# Editing a minibinder against an anti-sigma factor antagonist

The surface that this binder covered was a patch of helices and neighbouring loops, with a largely hydrophobic centre and polar and charged side chains around it. It belonged to an anti-sigma factor antagonist from Eubacteriales.

Target sequence: MNILKVKDKDCMTIALEGRLDTVTAPEMVETVKELDCKELVVDLEKLEYISSAGLRALLVCKKAADQCGASFCVKNPTQPVFEVMRMSGFDKVLTIQRD

The starting design was a 90-residue minibinder that met this patch with strands, loops and a helix.

Starting sequence: GPPISARVESLERARETENFVVYRARVRLRVNGEEHEEELYVAVMKDEPGSLRNGYYTIFPAEPPEGSDLIELLELLLEAAEYVEAALAQ

Computed backbone of the complex, before any changes:
Amino acid sequence: MNILKVKDKDCMTIALEGRLDTVTAPEMVETVKELDCKELVVDLEKLEYISSAGLRALLVCKKAADQCGASFCVKNPTQPVFEVMRMSGFDKVLTIQRD
Amino acid sequence: GPPISARVESLERARETENFVVYRARVRLRVNGEEHEEELYVAVMKDEPGSLRNGYYTIFPAEPPEGSDLIELLELLLEAAEYVEAALAQ
Repeated sequence: MNILKVKDKDCMTIALEGRLDTVTAPEMVETVKELDCKELVVDLEKLEYISSAGLRALLVCKKAADQCGASFCVKNPTQPVFEVMRMSGFDKVLTIQRD
Repeated sequence: GPPISARVESLERARETENFVVYRARVRLRVNGEEHEEELYVAVMKDEPGSLRNGYYTIFPAEPPEGSDLIELLELLLEAAEYVEAALAQ
């Protein structure tokens, strides 16, 4: 899995590529340990798969944003990832933006 | 998180989507010494041979509550997910 972090002004964007699962989720969690921004965007355009551990990692990111007063959104999930998020109810608890 | 053990009591094919086969699982969980029976969906990604055994699946509640109760349930379930995954692999 590849993680790209880009900060532009007060917006942190974390772009993921590949698979977010039990093996890779700890790396994602590490990226938000010392979050300092007003907006956190997790870009899923290149994420092919997300497991339960990956969904948990997204909740950790949301909590980190809440703790530093940042807004949080998930951007452009791929079709299979969006399906899983809908089926699990994550679309009702996270802001999902699609372009 | 808290110690959990899990046993899968049944696994039935519930539906199929473009990318997943979705099973309904009845699971007996033991959480802090108390037993609970839960009904879960297990979404297994297609075109991944041995997906259950290889951990290419997502587990979520069959009847999710709304709002903040959903967040709390998802946090608990996803914290338990590795134990449920281990039970499903057997």

All the structures and binding outcomes here came from computation, and none was measured. Each round edited the incumbent, the best design up to that point, and was compared with it.

## Round 1: F20Y, L70I and I71Q

With F20Y, L70I and I71Q, the design outperformed the start in silico and became the incumbent. On a binder strand, Y20 kept phenylalanine's contacts with target P80, E83, V84 and M87 and added a hydrogen bond to the P80 backbone. On the binder helix, I70 and Q71 stayed against target V93, while I70 reached K92 and Q71 hydrogen-bonded to K62. Adding polar bonds without sacrificing packing plausibly helped, though no edit was isolated.

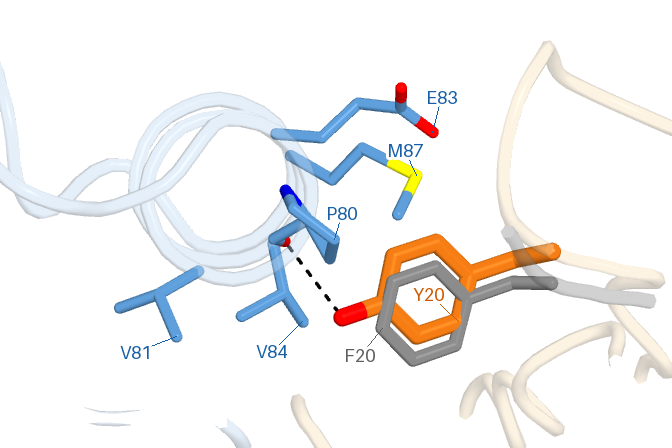
F20Y beside target P80, E83, V84 and M87, with the old side chain gray, the new one orange and target residues blue. Each close-up shows one of several predicted models, with close polar atoms joined by dashes; the discussion ignores those that don't recur across predictions.

## Round 2: N19M, Y57F and Q71I

The predicted effect of N19M, Y57F and Q71I was strongly negative. No reliable binding arrangement emerged, so the new contacts were unknown. Methionine could not reproduce the side-chain hydrogen bond from loop residue N19 to target E83, nor isoleucine the one from Q71 to target K62. Binder Y57 had bonded to target Y49 through its backbone.

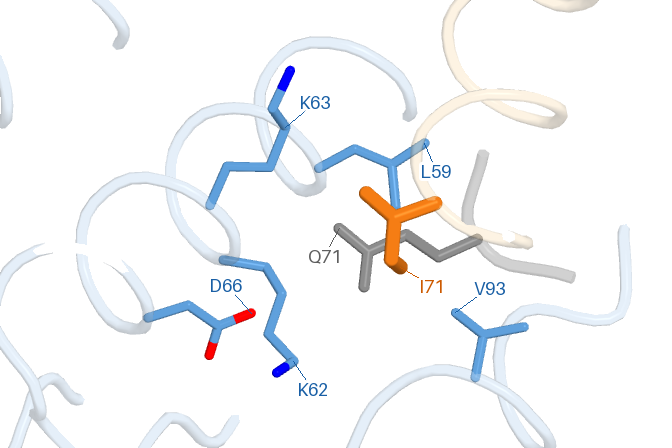
Q71I with target L59, K62, K63 and V93.

## Round 3: N19M, M45L and Y83H

N19M, M45L and Y83H underperformed in silico. Binder M19 lay against target Q79, P80 and E83 but lost asparagine's hydrogen bonds to E83. The shorter L45 gave up a strand contact with target Y49, and binder position 83 had no lasting contact either way. Either loss could have mattered.

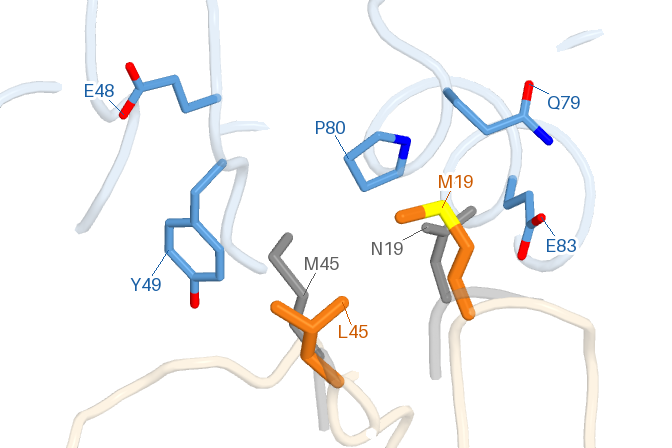
N19M and M45L with target Y49, Q79, P80 and E83.

## Round 4: Y20M, E79D and E85N

Y20M, E79D and E85N had a large negative predicted effect. Binder M20 lost both the packing and the hydrogen bond at target P80, and the pose moved. On the helix, D79 gained a salt bridge to target R56, while N85 lost glutamate's faint contact around target S51–A53. The new bridge apparently could not compensate.

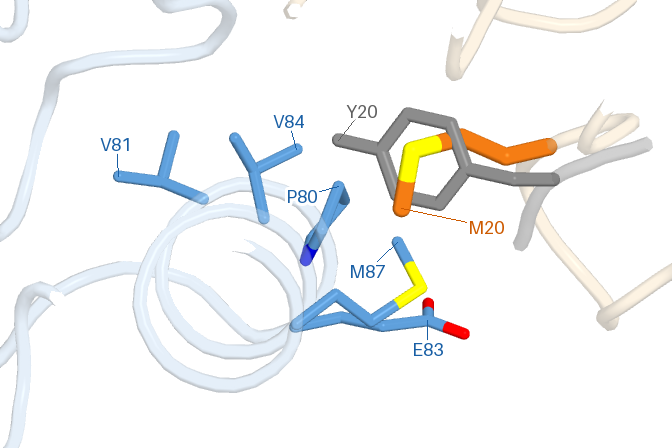
Y20M with target P80, E83, V84 and M87.

## Round 5: N19M and Q71I

Together, N19M and Q71I underperformed badly in silico. Again the binder found no trustworthy pose, so round 2's collapse had not required Y57F. Removing the side-chain bonds to target E83 and K62 at once was a possible cause.

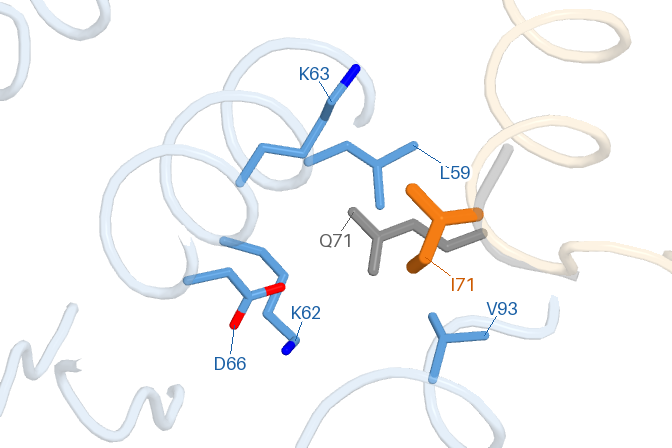
Q71I near target L59, K62, K63 and V93.

## Round 6: Y56F, Q71K and E82D

For Y56F, Q71K and E82D, the predicted effect was negative. Loop residue F56 still rested against target R19 and Y49, gaining a backbone bond to Y49. Binder K71 lost the bond to target K62 and brought positive charge near it. Binder D82 kept the salt bridge to target R56 but lost glutamate's packing against S52, A53 and R56, suggesting that length mattered alongside charge.

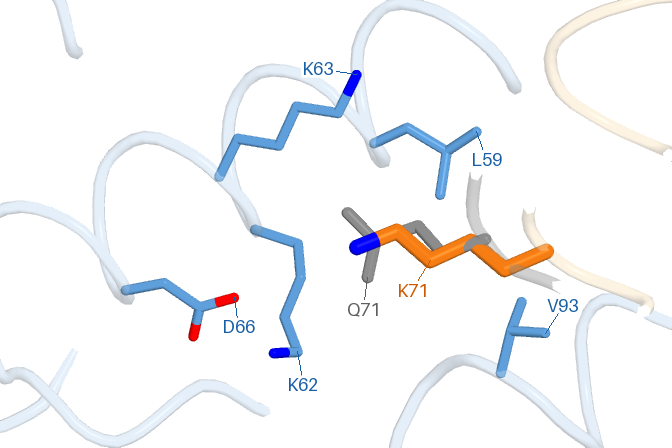
Q71K with target K62, K63 and V93.

## Round 7: Y20A and Y56E

Y20A and Y56E underperformed by a wide margin in silico. Binder A20 only grazed target E83, and E56 only grazed target Y49. The aromatic rings had covered target P80, V84 and M87 on one side and R19 and Y49 on the other, and exposing those surfaces was probably costly.

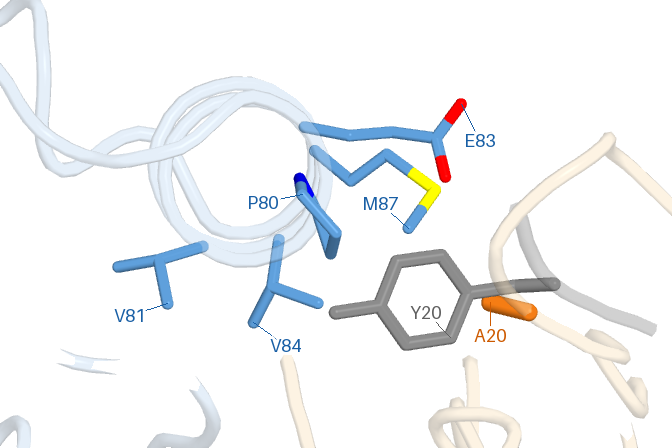
Y20A with target P80, E83, V84 and M87.

## Round 8: L73K and A80K

L73K and A80K had a positive predicted effect, and both entered the incumbent. Neither helix position touched the target consistently, before or after, so contacts did not explain the gain. Lysine may simply have suited the binder's own surface.

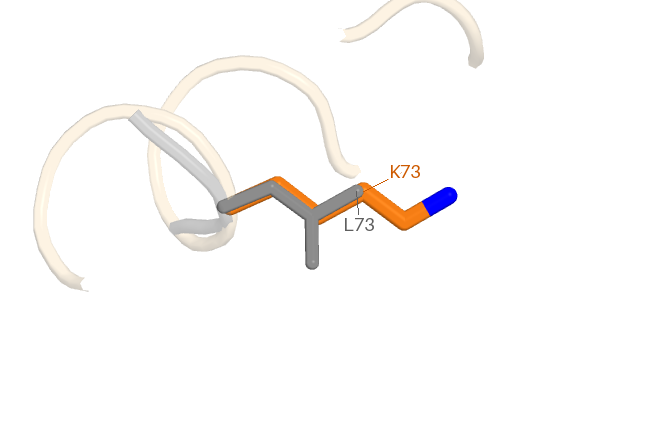
L73K, with no target residue close enough to draw.

## Round 9: L78R and E85G

The predicted effect of L78R and E85G was heavily negative. No dependable pose remained. Binder L78 had nestled against target L55, R56 and F90, a greasy site with a positive neighbour that probably suited arginine poorly. Glycine also removed the side chain with which binder E85 had hydrogen-bonded to target S51 and the A53 backbone.

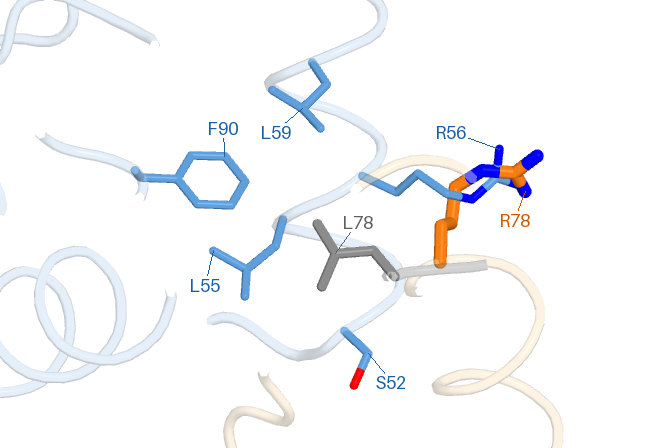
L78R, laid onto the earlier design's pose, with target L55, R56 and F90.

## Round 10: G55V and L74I

With G55V and L74I, the design greatly underperformed in silico. Binder V55 lost glycine's backbone bond to target R19, perhaps because valine could not adopt the same loop shape. On the helix, I74 kept target F90 but traded L59 for G89 and V93, so even an isomer of leucine sat differently.

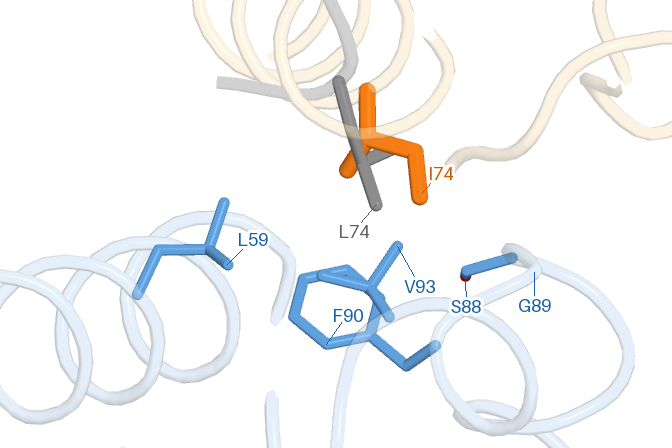
L74I with target L59, G89, F90 and V93.

## Round 11: V22M and A81L

V22M and A81L underperformed the incumbent in silico. Strand residue M22 met target M87 as valine had, and helix residue L81 only brushed target S52, like alanine. The extra bulk found no new partners, but the contacts left the decline unexplained.

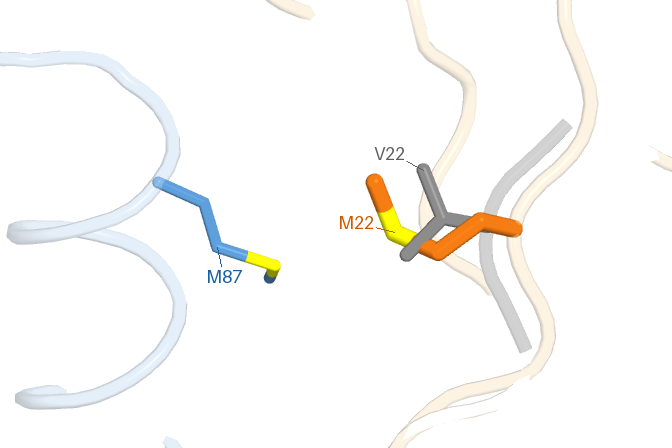
V22M beside target M87.

## Round 12: R15V, Y56H and L74H

R15V, Y56H and L74H produced a sharply negative predicted effect. Binder V15 lost a marginal contact with target M87, and H56 scarcely reached target R19 and Y49. Binder H74 hydrogen-bonded to the target S88 backbone but left L59, placing a polar ring against F90 and V93. That bond was probably poor payment for the lost packing.

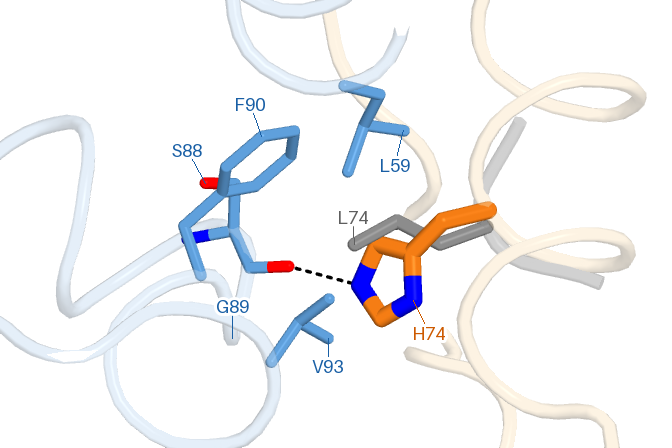
L74H with target L59, S88, F90 and V93.

## Round 13: N19Q, Y20E and E75P

N19Q, Y20E and E75P severely underperformed in silico. The binder shifted, and E20 paired with target R56, abandoning tyrosine's site around P80 and M87. Binder Q19 lost target P80 and E83, while P75 lost target R56 and may have distorted the helix. As in round 4, a new salt bridge accompanied a displaced binder.

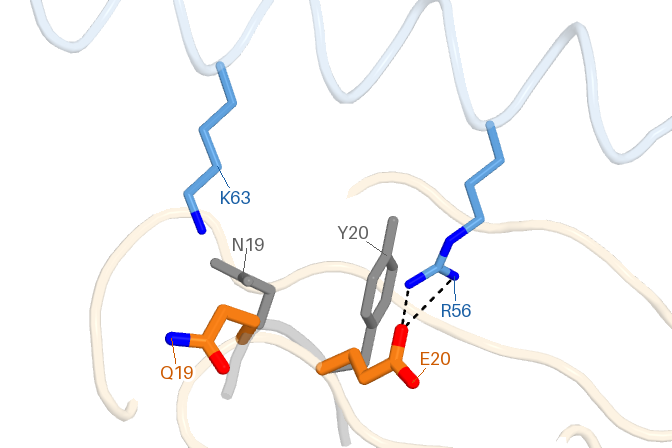
Y20E and N19Q with target R56 and K63, the old binder laid onto the new pose.

## Round 14: Y57F, Q71I and L78M

The predicted effect of Y57F, Q71I and L78M was positive, and all were carried forward. Binder F57 preserved the backbone bond to target Y49. I71 gave up the bond to target K62 and lay against K63 and V93. Flexible M78 kept target L55, R56 and F90 and also reached S52. Credit could not be divided, but Y57F and Q71I were tolerated here with N19 intact, which cast suspicion on N19M in rounds 2 and 5.

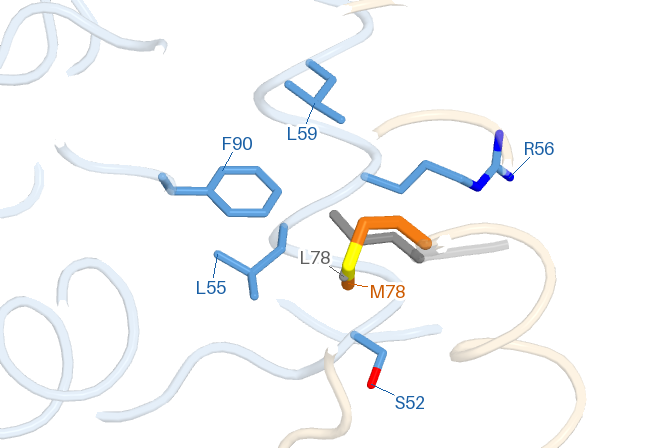
L78M with target S52, L55, R56 and F90.

## Round 15: A43S, P64S and E82L

A43S, P64S and E82L underperformed substantially in silico. Strand residue S43 only skimmed target V84 and M87, and loop residue S64 lost a faint contact with target S88. Binder L82 kept target A53 but forfeited the salt bridge to R56, plausibly the larger cost. Binder E85 also lost its bond to target S51.

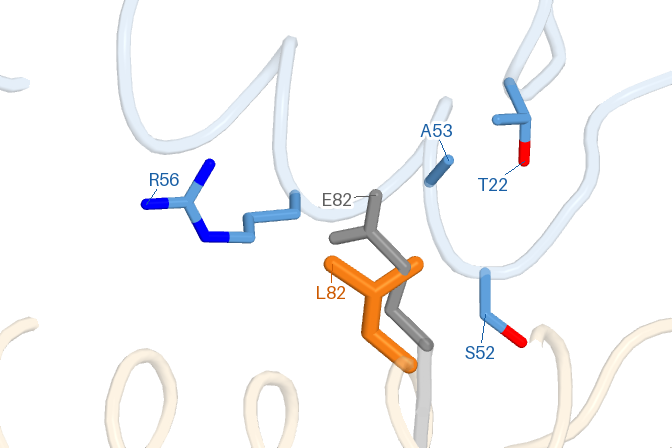
E82L with target S52, A53 and R56.

## Round 16: R15F, L74P and E82N

For R15F, L74P and E82N, the predicted effect was large and negative. Binder F15 kept the contact with target M87. P74 retained target L59 but lost F90 and V93, and likely strained the helix. Neutral N82 could not sustain the salt bridge to target R56.

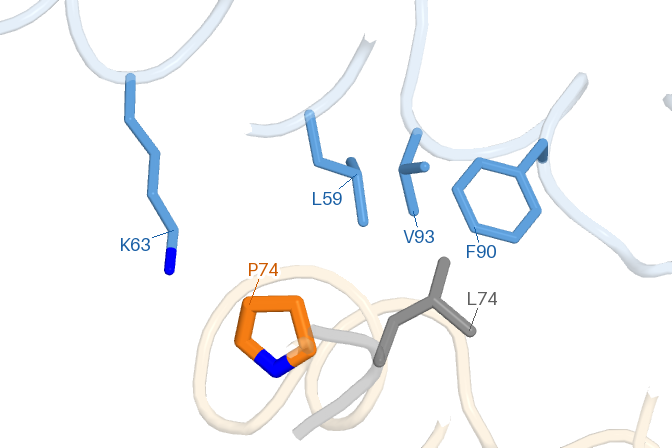
L74P with target L59, F90 and V93.

## Round 17: F60P, A81V and E82Q

With F60P, A81V and E82Q, the design fell far short of the incumbent, underperforming in silico. Strand residue P60 kept target S88 but lost V84 and M87. Binder V81 gained packing against target S52, while Q82, despite matching glutamate's length, lost the R56 salt bridge. Losing the ring and the charge probably outweighed the gain.

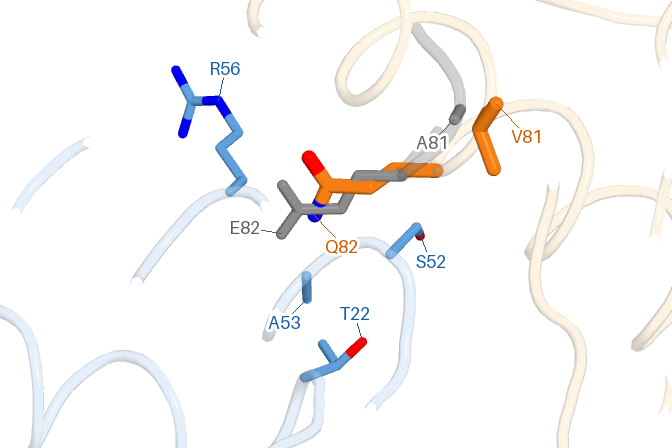
E82Q and A81V with target S52, A53 and R56.

## Round 18: F60Y, P64G and E85I

F60Y, P64G and E85I had a strongly negative predicted effect. Binder Y60 lost target V84, and G64 lost its slight contact with target S88. Binder I85 could not replace glutamate's hydrogen bonds to target S51, S52 and A53, a site that appeared to need a polar partner.

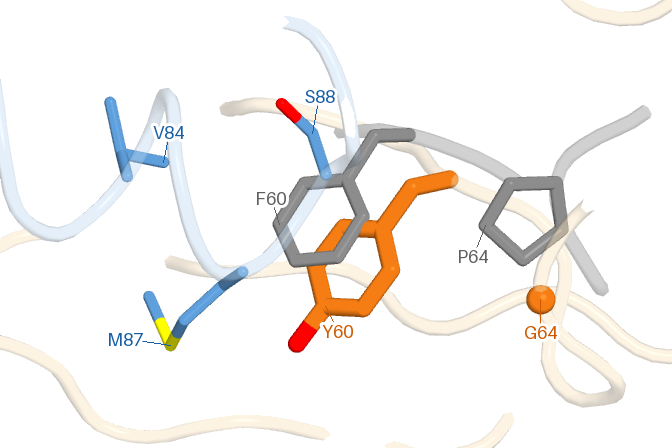
F60Y and P64G with target V84, M87 and S88.

## The final design

The round 14 design was the best overall, far outperforming the start in silico with a confidently predicted interface. It carried F20Y, Y57F, L70I, L73K, L78M and A80K, with position 71 back at isoleucine.

Final sequence: GPPISARVESLERARETENYVVYRARVRLRVNGEEHEEELYVAVMKDEPGSLRNGYFTIFPAEPPEGSDIIEKLELLMEKAEYVEAALAQ

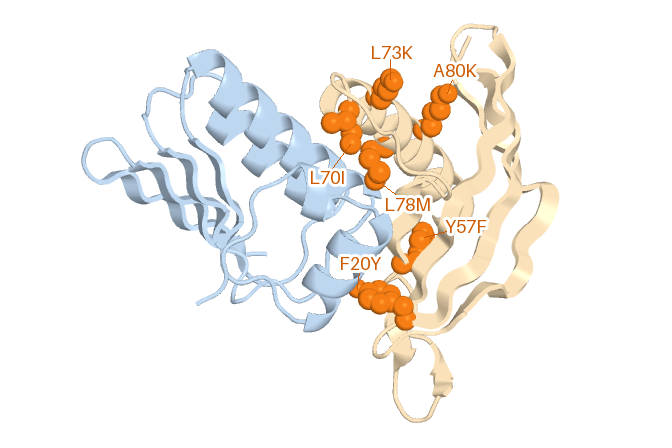
The final complex, target pale blue and binder pale orange, with side chains that differ from the start as orange spheres.

## What this target wanted

Since edits always came in groups, preferences at single positions remained inferences. The predictions favored aromatic cover: binder Y20 and F60 over target V84 and M87, and Y56 against target R19 and Y49. On the binder helix, they favored L74 against target L59 and F90, with methionine or leucine at 78 against L55 and F90.

Around that core, they favored specific polar partners: binder N19 for target E83, E82 for R56, and E85 for S51–A53. Binder G55 and strand residues 57–59 supplied hydrogen bonds to target R19, Y49, I50 and S52.

The predictions disfavored designs that stripped those rings, put polar or charged groups at binder 74 or 78, shortened or neutralized E82, or introduced proline into the contacting strand or helix. A new salt bridge did not rescue designs that lost their established packing.